Mutating an antibody against a Mesorhizobium carrier domain

A phenylalanine lies in a loop of our target, its greasy ring set between a nearby aspartate and glutamate. The target is a carrier domain-containing protein from Mesorhizobium sp., and the binder is an antibody Fv.

Target sequence: MGGMKLIREVYTGVDWPLLDSFGEHRPSRLMQDQVTEAIYAAIEEVNLQLPHEQRLEKSLQTRFFGPDGSGLDSLGLVNLIVLVEQKVEEHAGKSISLVNDEVMSLSDSPFESVAKLSNFITSQLQS

Starting design: VH: EVQLVESGGGLVQPGGSLRLSCAASGFTISRVHMHWVRQAPGKGLEWVARIDPKKSKTRYADSVKGRFTISADTSKNTAYLQMNSLRAEDTAVYYCARPGDEGYYNNFYFKYWGQGTLVTVSS VL: DIQMTQSPSSLSASVGDRVTITCRASQDISEYSYYSLAWYQQKPGKAPKLLIYWNEVLESGVPSRFSGSGSGTDFTLTISSLQPEDFATYYCQQDGSAPLTFGQGTKVEIK

The predicted pose of the binder on its target:
């Protein structure tokens, strides 16, 4: 395990293997990249339904909505989410659900961009 | 309009104690890991501690283990850093910080910071 | 612990210059933390401001003249055309291995 240091938390009585700065298992770069590719596949399908000038770029920087009214409307975002769930299930063989009341109340939405969505999905697949 | 406001800094003698507070607004602290990061005068940033308020799990830098305790009061939406057995090398501006993502993602970057509160440990 | 060593410690450049800051990790962090490298800007008397996360993703509202790249042990922040408001100290940060660590900082002065 490159770069990991095991620390026994003697004063807490917990033996914490130091996988990351939060003590959690961290997804591999390969898994994160596979999730990103699934998101890109969903973007390709959504783009078929969009005018050229509204099509989403396949990039970690890509935002799905913006304060200036750019990006997807509410229906477009829901359609993207459904497609992402389908593509991730195809790649990982696991069913995931990306929308719930807790997520919808967050001050920083995981649906803001490709990068945030990829991070969110990857964390869900590991739990 | 996420905001973090630190308070409780001041001048304290070596061996003394001080309690810092980080009042949060615009989000619920039980949804994120809260952190303390410090910066000694003229120096760089040093991570100090974190808490997962939902699971009551904590982590500390080796330099502060056994002396500092991070805690959270979710009813007041506030995180705390109890600092005991203070040393001159603990002199720093203390920031509270939180990740940009909520919902228990492995989020390793600090999007939101408070203004900082100065702790000076001096004879 | 992973030490993050920034280079240079300080630099002076003119408005419009391309500025490059490097951050070197003491161990390869790509497998676990490639997506957990971040860059911050800090001005005197202010808290740090997040510029880049996941090594290469710009935080919302950060100008496109900032970019990040790198892998393995070597990571780079680039300012493609330095502006007067970019006078600041810049920090890299890793969290691929506990504890979370910052670089020592690079001071950018506009000349």
């Amino acid at each position: 395990m490159g770069g990991m240091k095991l620390i026994r938390e003697v004063y807490t009585g917990v033996d914490w293997p130091l996988l990351d700065s939060f003590g959690e298992h961290r997804p591999s770069r390969l898994m994160q990249d596979q999730v990103t590719e699934a998101i890109y596949a969903a973007i390709e399908e959504v783009n078929l339904q969009l005018p050229h000038e509204q099509r989403l770029e396949k990039s970690l920087q890509t935002r799905f909505f913006g304060p200036d009214g750019s990006g997807l409307d509410s229906l477009g975002l829901v359609n993207l989410i459904v497609l992402v769930e389908q593509k991730v299930e195809e790649h990982a063989g696991k069913s995931i659900s990306l929308v719930n009341d807790e997520v919808m109340s967050l001050s920083d939405s995981p649906f803001e961009s490709v990068a945030k969505l990829s991070n969110f999905i990857t964390s869900q697949l590991q739990s | 309009e996420v905001q973090l406001v630190e308070s409780g800094g001041g001048l304290v003698q070596p061996g003394g104690s001080l309690r810092l507070s980080c009042a949060a607004s615009g989000f619920t602290i039980s949804r994120v890991h809260m952190h303390w990061v410090r910066q000694a005068p003229g120096k760089g940033l040093e991570w100090v501690a974190r808490i997962d308020p939902k699971k009551s799990k904590t982590r500390y830098a080796d330099s502060v283990k056994g002396r500092f305790t991070i805690s959270a009061d979710t009813s007041k939406n506030t995180a705390y850093l109890q600092m005991n057995s203070l040393r001159a090398e603990d002199t720093a501006v203390y920031y509270c910080a939180r990740p940009g993502d909520e919902g228990y993602y492995n989020n390793f970057y600090f999007k939101y910071w408070g203004q900082g509160t100065l702790v000076t440990v001096s004879s | 612990d992973i030490q993050m060593t920034q280079s240079p410690s300080s630099l002076s450049a003119s408005v419009g210059d391309r500025v490059t800051i490097t951050c070197r990790a003491s161990q390869d962090i790509s497998e676990y933390s490639y997506y957990s490298l971040a860059w911050y800007q800090q001005k005197p008397g202010k808290a740090p401001k997040l510029l880049i996360y996941w090594n290469e993703v710009l935080e919302s509202g950060v100008p496109s003249r900032f970019s990040g790249s790198g892998s393995g042990t070597d990571f780079t922040l680039t300012i493609s055309s330095l502006q007067p408001e970019d006078f600041a100290t810049y920090y890299c940060q890793q969290d691929g291995s506990a504890p979370l660590t910052f670089g020592q900082g690079t001071k950018v002065e506009i000349k």

All structures and effects on binding described here come from a predictive model, and none has been measured in a laboratory. Antibody residues are labelled HC for the heavy chain or LC for the light, and unlabelled residues belong to the target. Numbering runs sequentially along each chain.

At the start, the heavy chain meets that phenylalanine, Phe22, and forms salt bridges with Glu102, Asp108 and Lys116. The light chain lies against Arg26, Arg29, Gln32, Leu60 and the helix bearing Ala115. Each variant is compared with its parent, the best design so far.

What does HC Asp101→Tyr do in CDR-H3?

Prediction: The mutation is predicted to be tolerated, with no clear change, and the parent stays. The aspartate forms a salt bridge with Lys116 and a hydrogen bond to Asn119. The tyrosine instead rests against Asn119, the pose shifts, and HC Tyr105 reaches Ser123. The new packing may offset the lost polar bonds.

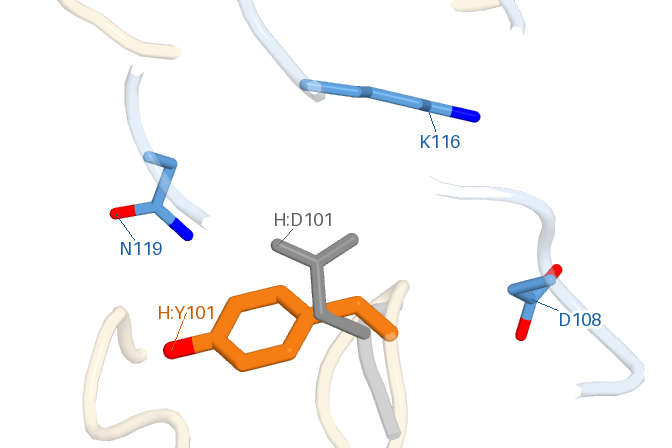
HC Asp101→Tyr, with the old side chain gray, the new one orange, and target residues Asp108, Lys116 and Asn119 blue. Only one of the repeated predictions is pictured each time, with dashes for its possible hydrogen bonds; the text counts only contacts that most of the models share.

What if HC Asp101→Tyr comes with LC Tyr35→Asn?

Prediction: The pair is predicted to bind more weakly. HC Tyr101 again gives up the salt bridge, this time lying against Phe120. In CDR-L1, LC Tyr35 covers Arg29 and Gln32 and hydrogen-bonds to Asp33, whereas the asparagine only grazes Arg29. Since the heavy-chain mutation is neutral alone, adding the asparagine probably accounts for the decline.

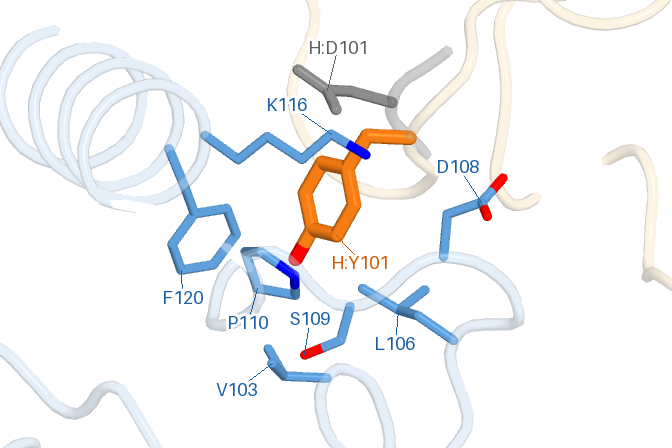
HC Asp101→Tyr among target residues including Leu106, Asp108, Lys116 and Phe120.

How do HC Phe108→Tyr, LC Tyr32→Asp and LC Tyr34→Glu fare together?

Prediction: They come out behind in the prediction. Both new CDR-L1 acids form salt bridges with Arg29, where LC Tyr34 previously packs. But the pose shifts, the CDR-H3 ring leaves Asp20 and Arg26 for Phe22, and LC Trp54 loses Ser118. Matching charges apparently fail to compensate for the rearrangement.

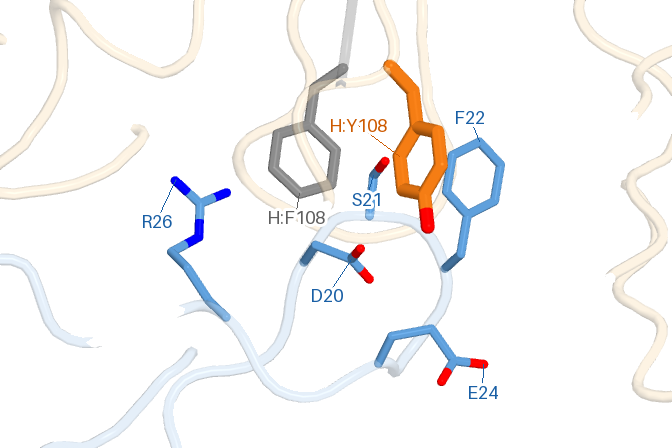
HC Phe108→Tyr beside target Asp20, Phe22, Glu24 and Arg26.

What follows from HC Gly103→Phe, LC Ser30→Asp and LC Trp54→Asn?

Prediction: This variant is predicted to bind more tightly and becomes the parent. The CDR-H3 glycine has no stable contact, while the phenylalanine reaches Leu106 and Phe120, natural partners for a hydrophobic ring. In CDR-L2, a tryptophan spread across Gln32, Leu60, Ala115, Ser118 and Asn119 gives way to a small amide that hydrogen-bonds to Asn119. LC position 30 only brushes Arg29 in either form. The pose also moves, and no single mutation can take the credit.

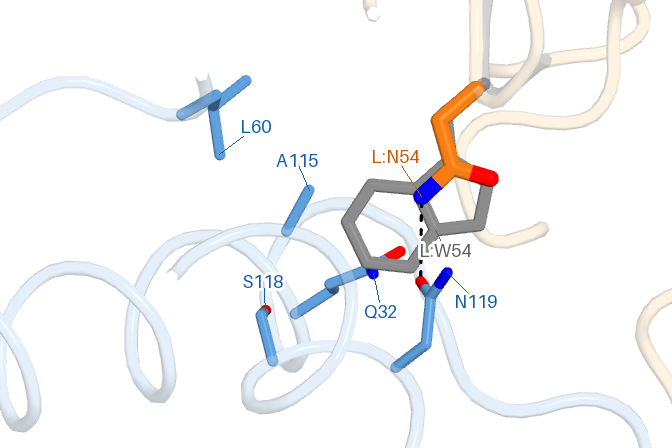
LC Trp54→Asn with target Gln32, Leu60, Ala115, Ser118 and Asn119.

Within CDR-H3, what comes of HC Glu102→Pro, HC Phe103→Tyr and HC Asn106→Asp?

Prediction: The result is less likely to bind, by the model. HC Glu102 touches Leu106 and hydrogen-bonds to Ser107, and proline keeps none of this. The tyrosine retains the phenylalanine's partners and adds the target's Glu102 and Ser123. The aspartate, replacing an unengaged asparagine, meets Arg26 and Pro27 but sits near the negative Asp20. Lost hydrogen bonds and charge repulsion are both plausible costs.

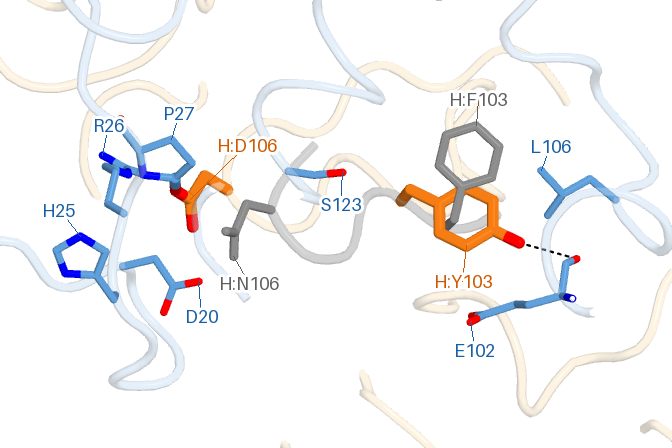
HC Phe103→Tyr and HC Asn106→Asp with target Asp20, Arg26, Pro27, Glu102, Leu106 and Ser123.

What about HC Arg59→Tyr alone, in CDR-H2?

Prediction: The mutation is predicted to be advantageous and is carried forward. In the parent, the arginine lies against Ser21 and Phe22 and bonds to the Ser21 backbone. The tyrosine lies against Phe22 and Glu24 and hydrogen-bonds to Glu24. Phe22 also gains framework HC Trp47 while losing HC His33 and HC Arg50. A ring tipped with a hydroxyl seems to suit these aromatic and acidic neighbours.

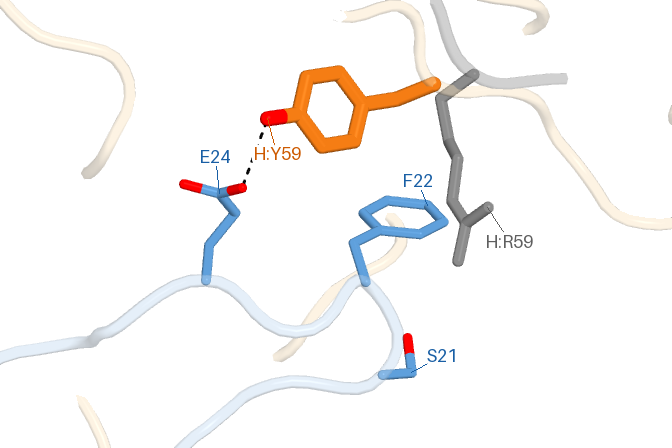
HC Arg59→Tyr next to target Ser21, Phe22 and Glu24.

How does the design respond to LC Tyr32→Ile with LC Ser33→Arg?

Prediction: It is predicted to bind worse. Both original residues merely skim the stretch around Pro27, as does the isoleucine. The new arginine presses against Arg26, bringing positive charges together, which may be unfavourable. The heavy chain rearranges too: HC Arg50 gains Phe22 and Glu24, while HC Trp47 and HC Tyr59 lose Phe22.

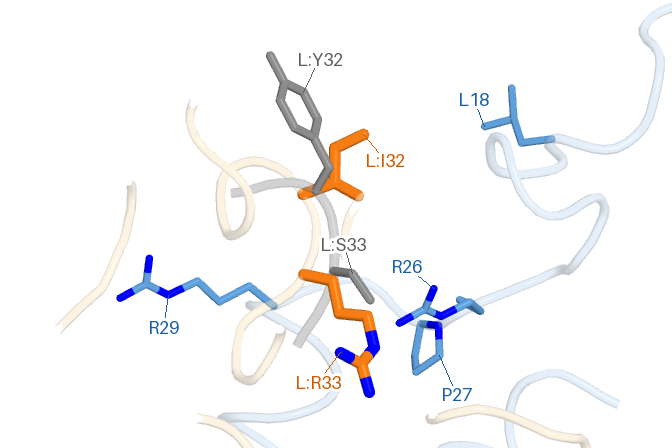
LC Ser33→Arg and LC Tyr32→Ile near target Leu18, Arg26, Pro27 and Arg29.

What happens with HC Pro99→Asp, near the base of CDR-H3?

Prediction: The variant is predicted to bind more weakly. Neither residue holds a stable target contact, so direct interactions do not explain this. Elsewhere, packing on Phe22 and Leu106 is gained, while HC Lys57 loses Glu24, HC Phe103 loses Ser123 and HC Tyr112 loses its packing against Asp108. Proline restricts the backbone and may help shape the loop.

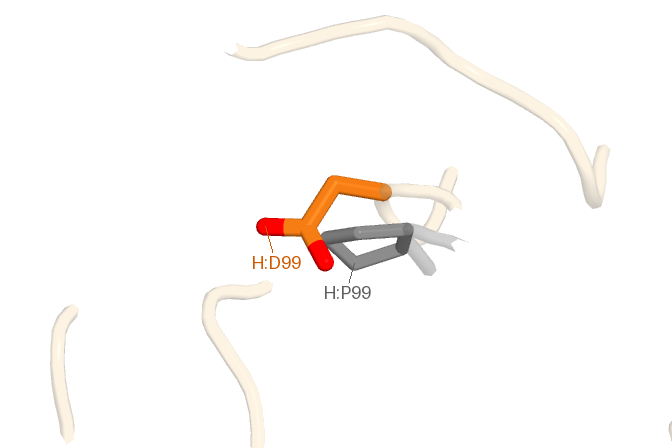
HC Pro99→Asp, with no target residue near enough to draw.

Where do LC Tyr34→Val and LC Tyr35→Thr take us?

Prediction: This pair comes out ahead in the prediction and joins the parent. LC Tyr34 contacts Gln32, and the valine keeps that contact while adding packing and a backbone-to-backbone hydrogen bond with Pro27. The threonine gives up the tyrosine's bond to Asp33 and scarcely reaches Arg29. Meanwhile the backbones of LC Glu31 and LC Tyr32 gain bonds to Arg29. Together, the smaller, branched side chains may let CDR-L1 settle against the target.

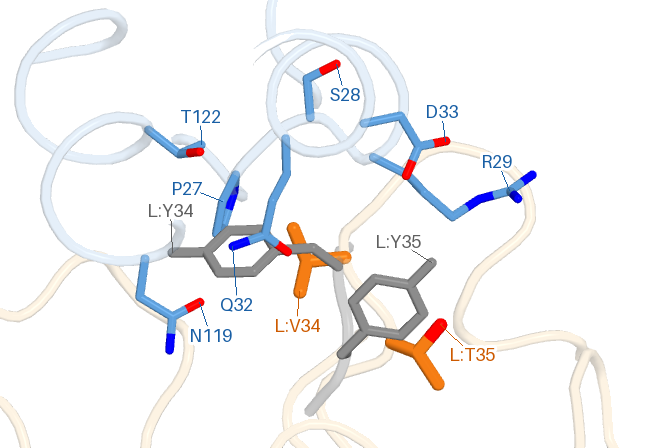
LC Tyr34→Val and LC Tyr35→Thr with target residues including Pro27, Arg29, Gln32 and Asp33.

What should we expect from HC Tyr105→Leu, LC Val34→Gln and LC Asp95→Glu?

Prediction: The combination is predicted to be severely damaging. HC Tyr105 lies against Pro27, Ser123 and Gln126 and bonds to the Gln126 backbone, whereas leucine finds no lasting partner. The glutamine keeps Gln32 but loses Pro27. In CDR-L3, the glutamate keeps a backbone bond to Arg26 but loses the salt bridge. Any of these losses could contribute.

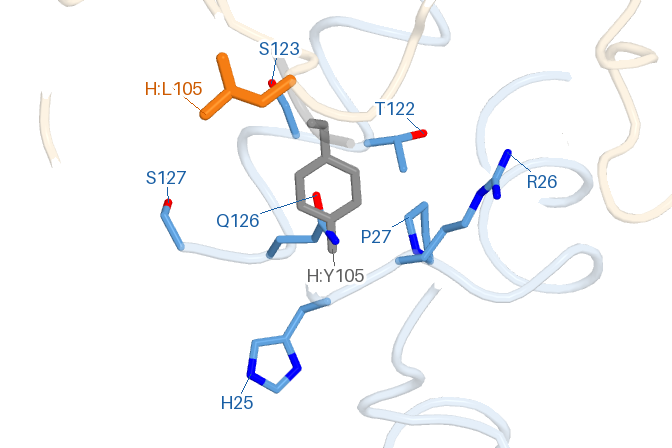
HC Tyr105→Leu amid target residues including Pro27, Ser123 and Gln126.

What is the effect of HC Phe27→Leu, LC Tyr32→Gly and LC Ser97→Thr?

Prediction: The variant is far less likely to bind, by the model. In the parent, HC Phe27 in CDR-H1 and LC Ser97 in CDR-L3 only graze Ser107 and Arg26 respectively, while LC Tyr32 bonds to Arg29 backbone to backbone. The variant cannot be placed reliably, so its contacts are unknown. Glycine might loosen CDR-L1, but that is conjecture.

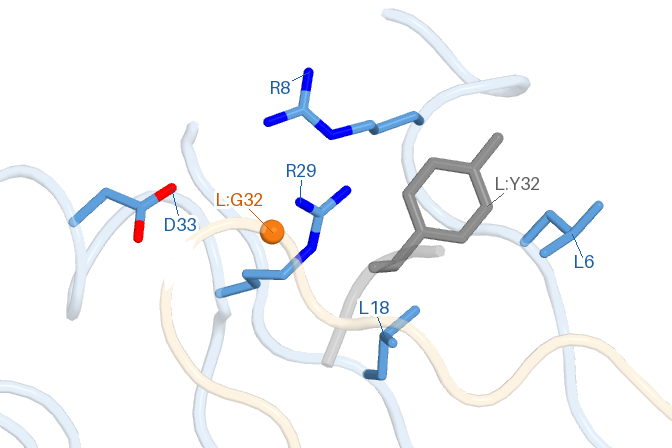
LC Tyr32→Gly overlaid on the parent's pose, with target residues including Leu18, Arg29 and Asp33.

What if HC Tyr59→Arg, LC Val34→Tyr and LC Asn54→Trp restore those starting residues?

Prediction: The design falls far behind in the prediction. The arginine holds Phe22 but not Glu24. The tyrosine keeps Gln32 and bonds to Ser118, but loses Pro27. The tryptophan replaces the hydrogen bond to Asn119 with packing against Ala115 and Asn119. HC Phe103 and HC Tyr105 both leave Ser123, suggesting that the added light-chain bulk may disturb CDR-H3.

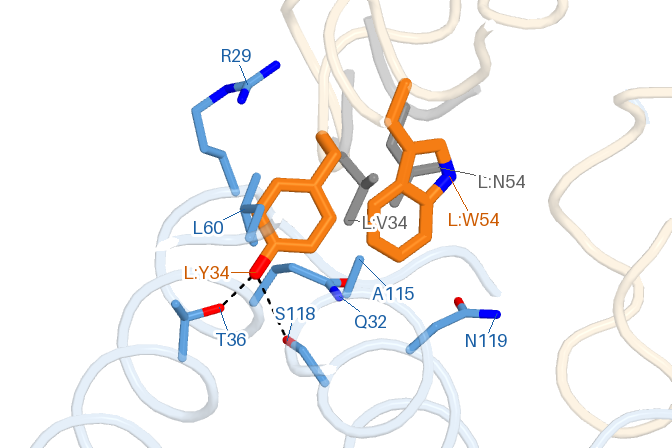
LC Val34→Tyr and LC Asn54→Trp with target residues including Gln32, Ala115, Ser118 and Asn119.

How do HC Lys55→Asn and HC Glu102→Gln, each exchanging a charge for an amide, turn out?

Prediction: Together they are predicted to bind much more weakly. The CDR-H2 lysine forms a salt bridge with Glu24, and the asparagine makes no steady contact. The glutamine keeps Leu106 and a bond to Ser107, but loses the glutamate's bonds to the backbones of Ser107 and Asp108. Removing a negative charge near Asp108 apparently does not repay these losses.

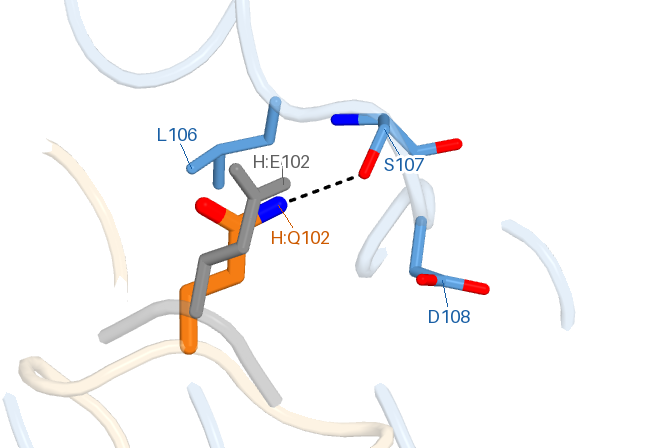
HC Glu102→Gln beside target Leu106, Ser107 and Asp108.

What do HC Arg31→Phe and LC Ala98→Leu bring?

Prediction: This variant is predicted to bind far worse. In CDR-H1, a hydrogen bond to Ser105 is exchanged for a ring against the target's acidic Glu102. In CDR-L3, leucine keeps the alanine's contacts with Ser21 and Phe22 but loses Asp20. HC Phe103 also loses Ser123, HC Tyr105 loses Pro27, and LC Glu31 loses Arg29. The hydrophobic replacements may fit these partly polar surroundings poorly.

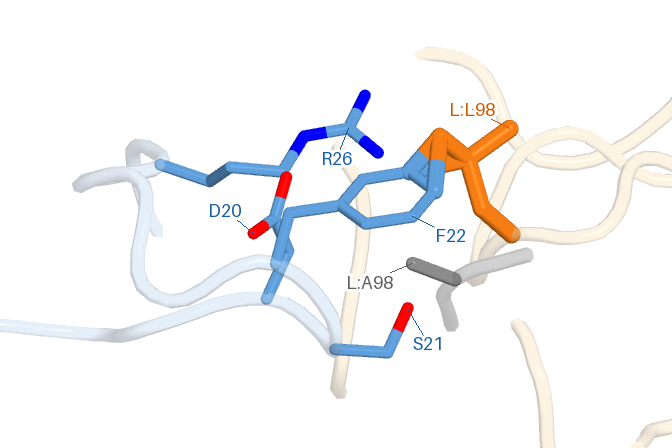
LC Ala98→Leu with target Asp20, Ser21, Phe22 and Arg26.

How does LC Leu58→Ala fare alongside LC Asp95→Glu?

Prediction: The pair is predicted to be strongly damaging. LC Leu58 in CDR-L2 bonds through its backbone to Gln61, which the alanine hardly touches. The glutamate here preserves both the salt bridge and the backbone bond with Arg26. Elsewhere, HC Trp47 loses Phe22 and LC Ala98 loses Asp20, though LC Asp30 gains a salt bridge with Arg29. The local contacts do not fully explain so large a drop.

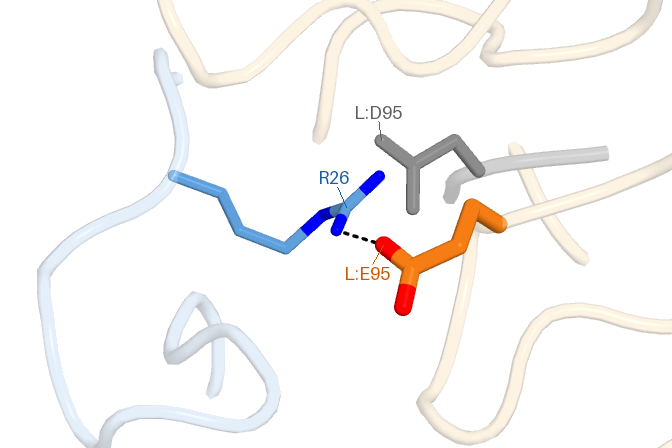
LC Asp95→Glu next to target Arg26.

What results from LC Tyr32→Phe, LC Asn54→Arg and LC Val57→Thr?

Prediction: By the model, binding becomes much less likely. In the parent, LC Tyr32 bonds to the Arg29 backbone, LC Asn54 bonds to Asn119, and LC Val57 rests on Leu60 and Ala115. No dependable pose emerges for the variant. A long, charged arginine or a polar threonine could upset the CDR-L2 fit, but the cause remains unresolved.

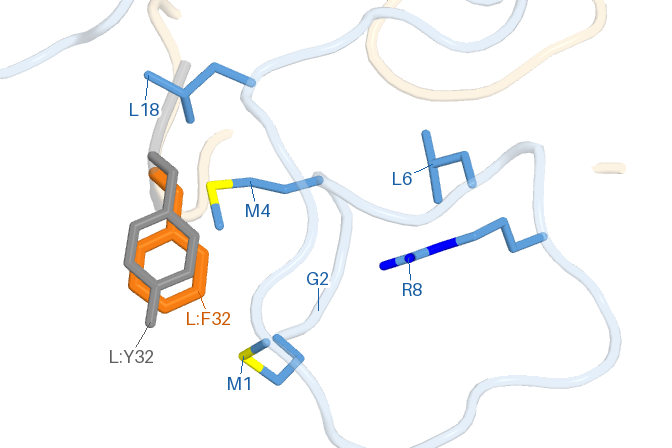
LC Tyr32→Phe with target residues including Met4, Leu6, Arg8 and Leu18.

The best design overall carries HC Arg59→Tyr, HC Gly103→Phe, LC Ser30→Asp, LC Tyr34→Val, LC Tyr35→Thr and LC Trp54→Asn. It is predicted to bind far better than the start, with a confidently modelled interface.

Final design: VH: EVQLVESGGGLVQPGGSLRLSCAASGFTISRVHMHWVRQAPGKGLEWVARIDPKKSKTYYADSVKGRFTISADTSKNTAYLQMNSLRAEDTAVYYCARPGDEFYYNNFYFKYWGQGTLVTVSS VL: DIQMTQSPSSLSASVGDRVTITCRASQDIDEYSVTSLAWYQQKPGKAPKLLIYNNEVLESGVPSRFSGSGSGTDFTLTISSLQPEDFATYYCQQDGSAPLTFGQGTKVEIK

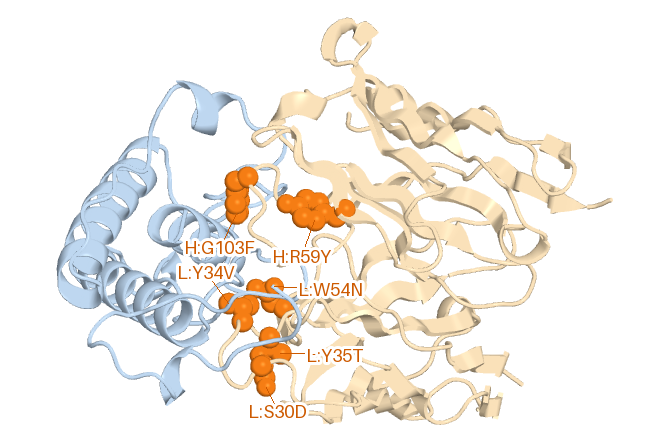
The whole final complex, with the target pale blue, the binder pale orange, and side chains that differ from the start as orange spheres.

So what does this target want? Around Phe22 and Glu24, the predictions favor an aromatic side chain that can hydrogen-bond, HC Tyr59, the only gain traced to a single mutation. HC Lys55 and HC Lys57 supply positive charge for Glu24, while HC Trp47, LC Ala98 and LC Pro99 surround Phe22.

In CDR-H3, they favor rings at HC positions 103 and 105 against the helix from Asn119 to Gln126, glutamate at HC position 102 for the Ser107 and Asp108 backbone, and proline at HC position 99. HC Arg98 and HC Lys111 pair with Asp108, while the HC Asp101 salt bridge appears replaceable, at least in the starting design. On the light chain, they favor compact LC Val34 and LC Thr35 with backbone bonds to Pro27 and Arg29, a small amide at LC position 54 for Asn119, hydrophobic LC Val57 by Leu60, and LC Asp95 for Arg26.

The predictions discourage adding positive charge beside Arg26 or negative charge beside Asp20, returning bulk to LC positions 34 and 54, enlarging LC Asp95 or LC Ala98, and stripping polar partners from Glu24, Ser105 and Ser107. Most of these preferences come from mutations made in groups, so they are firmer for the combinations than for any one position.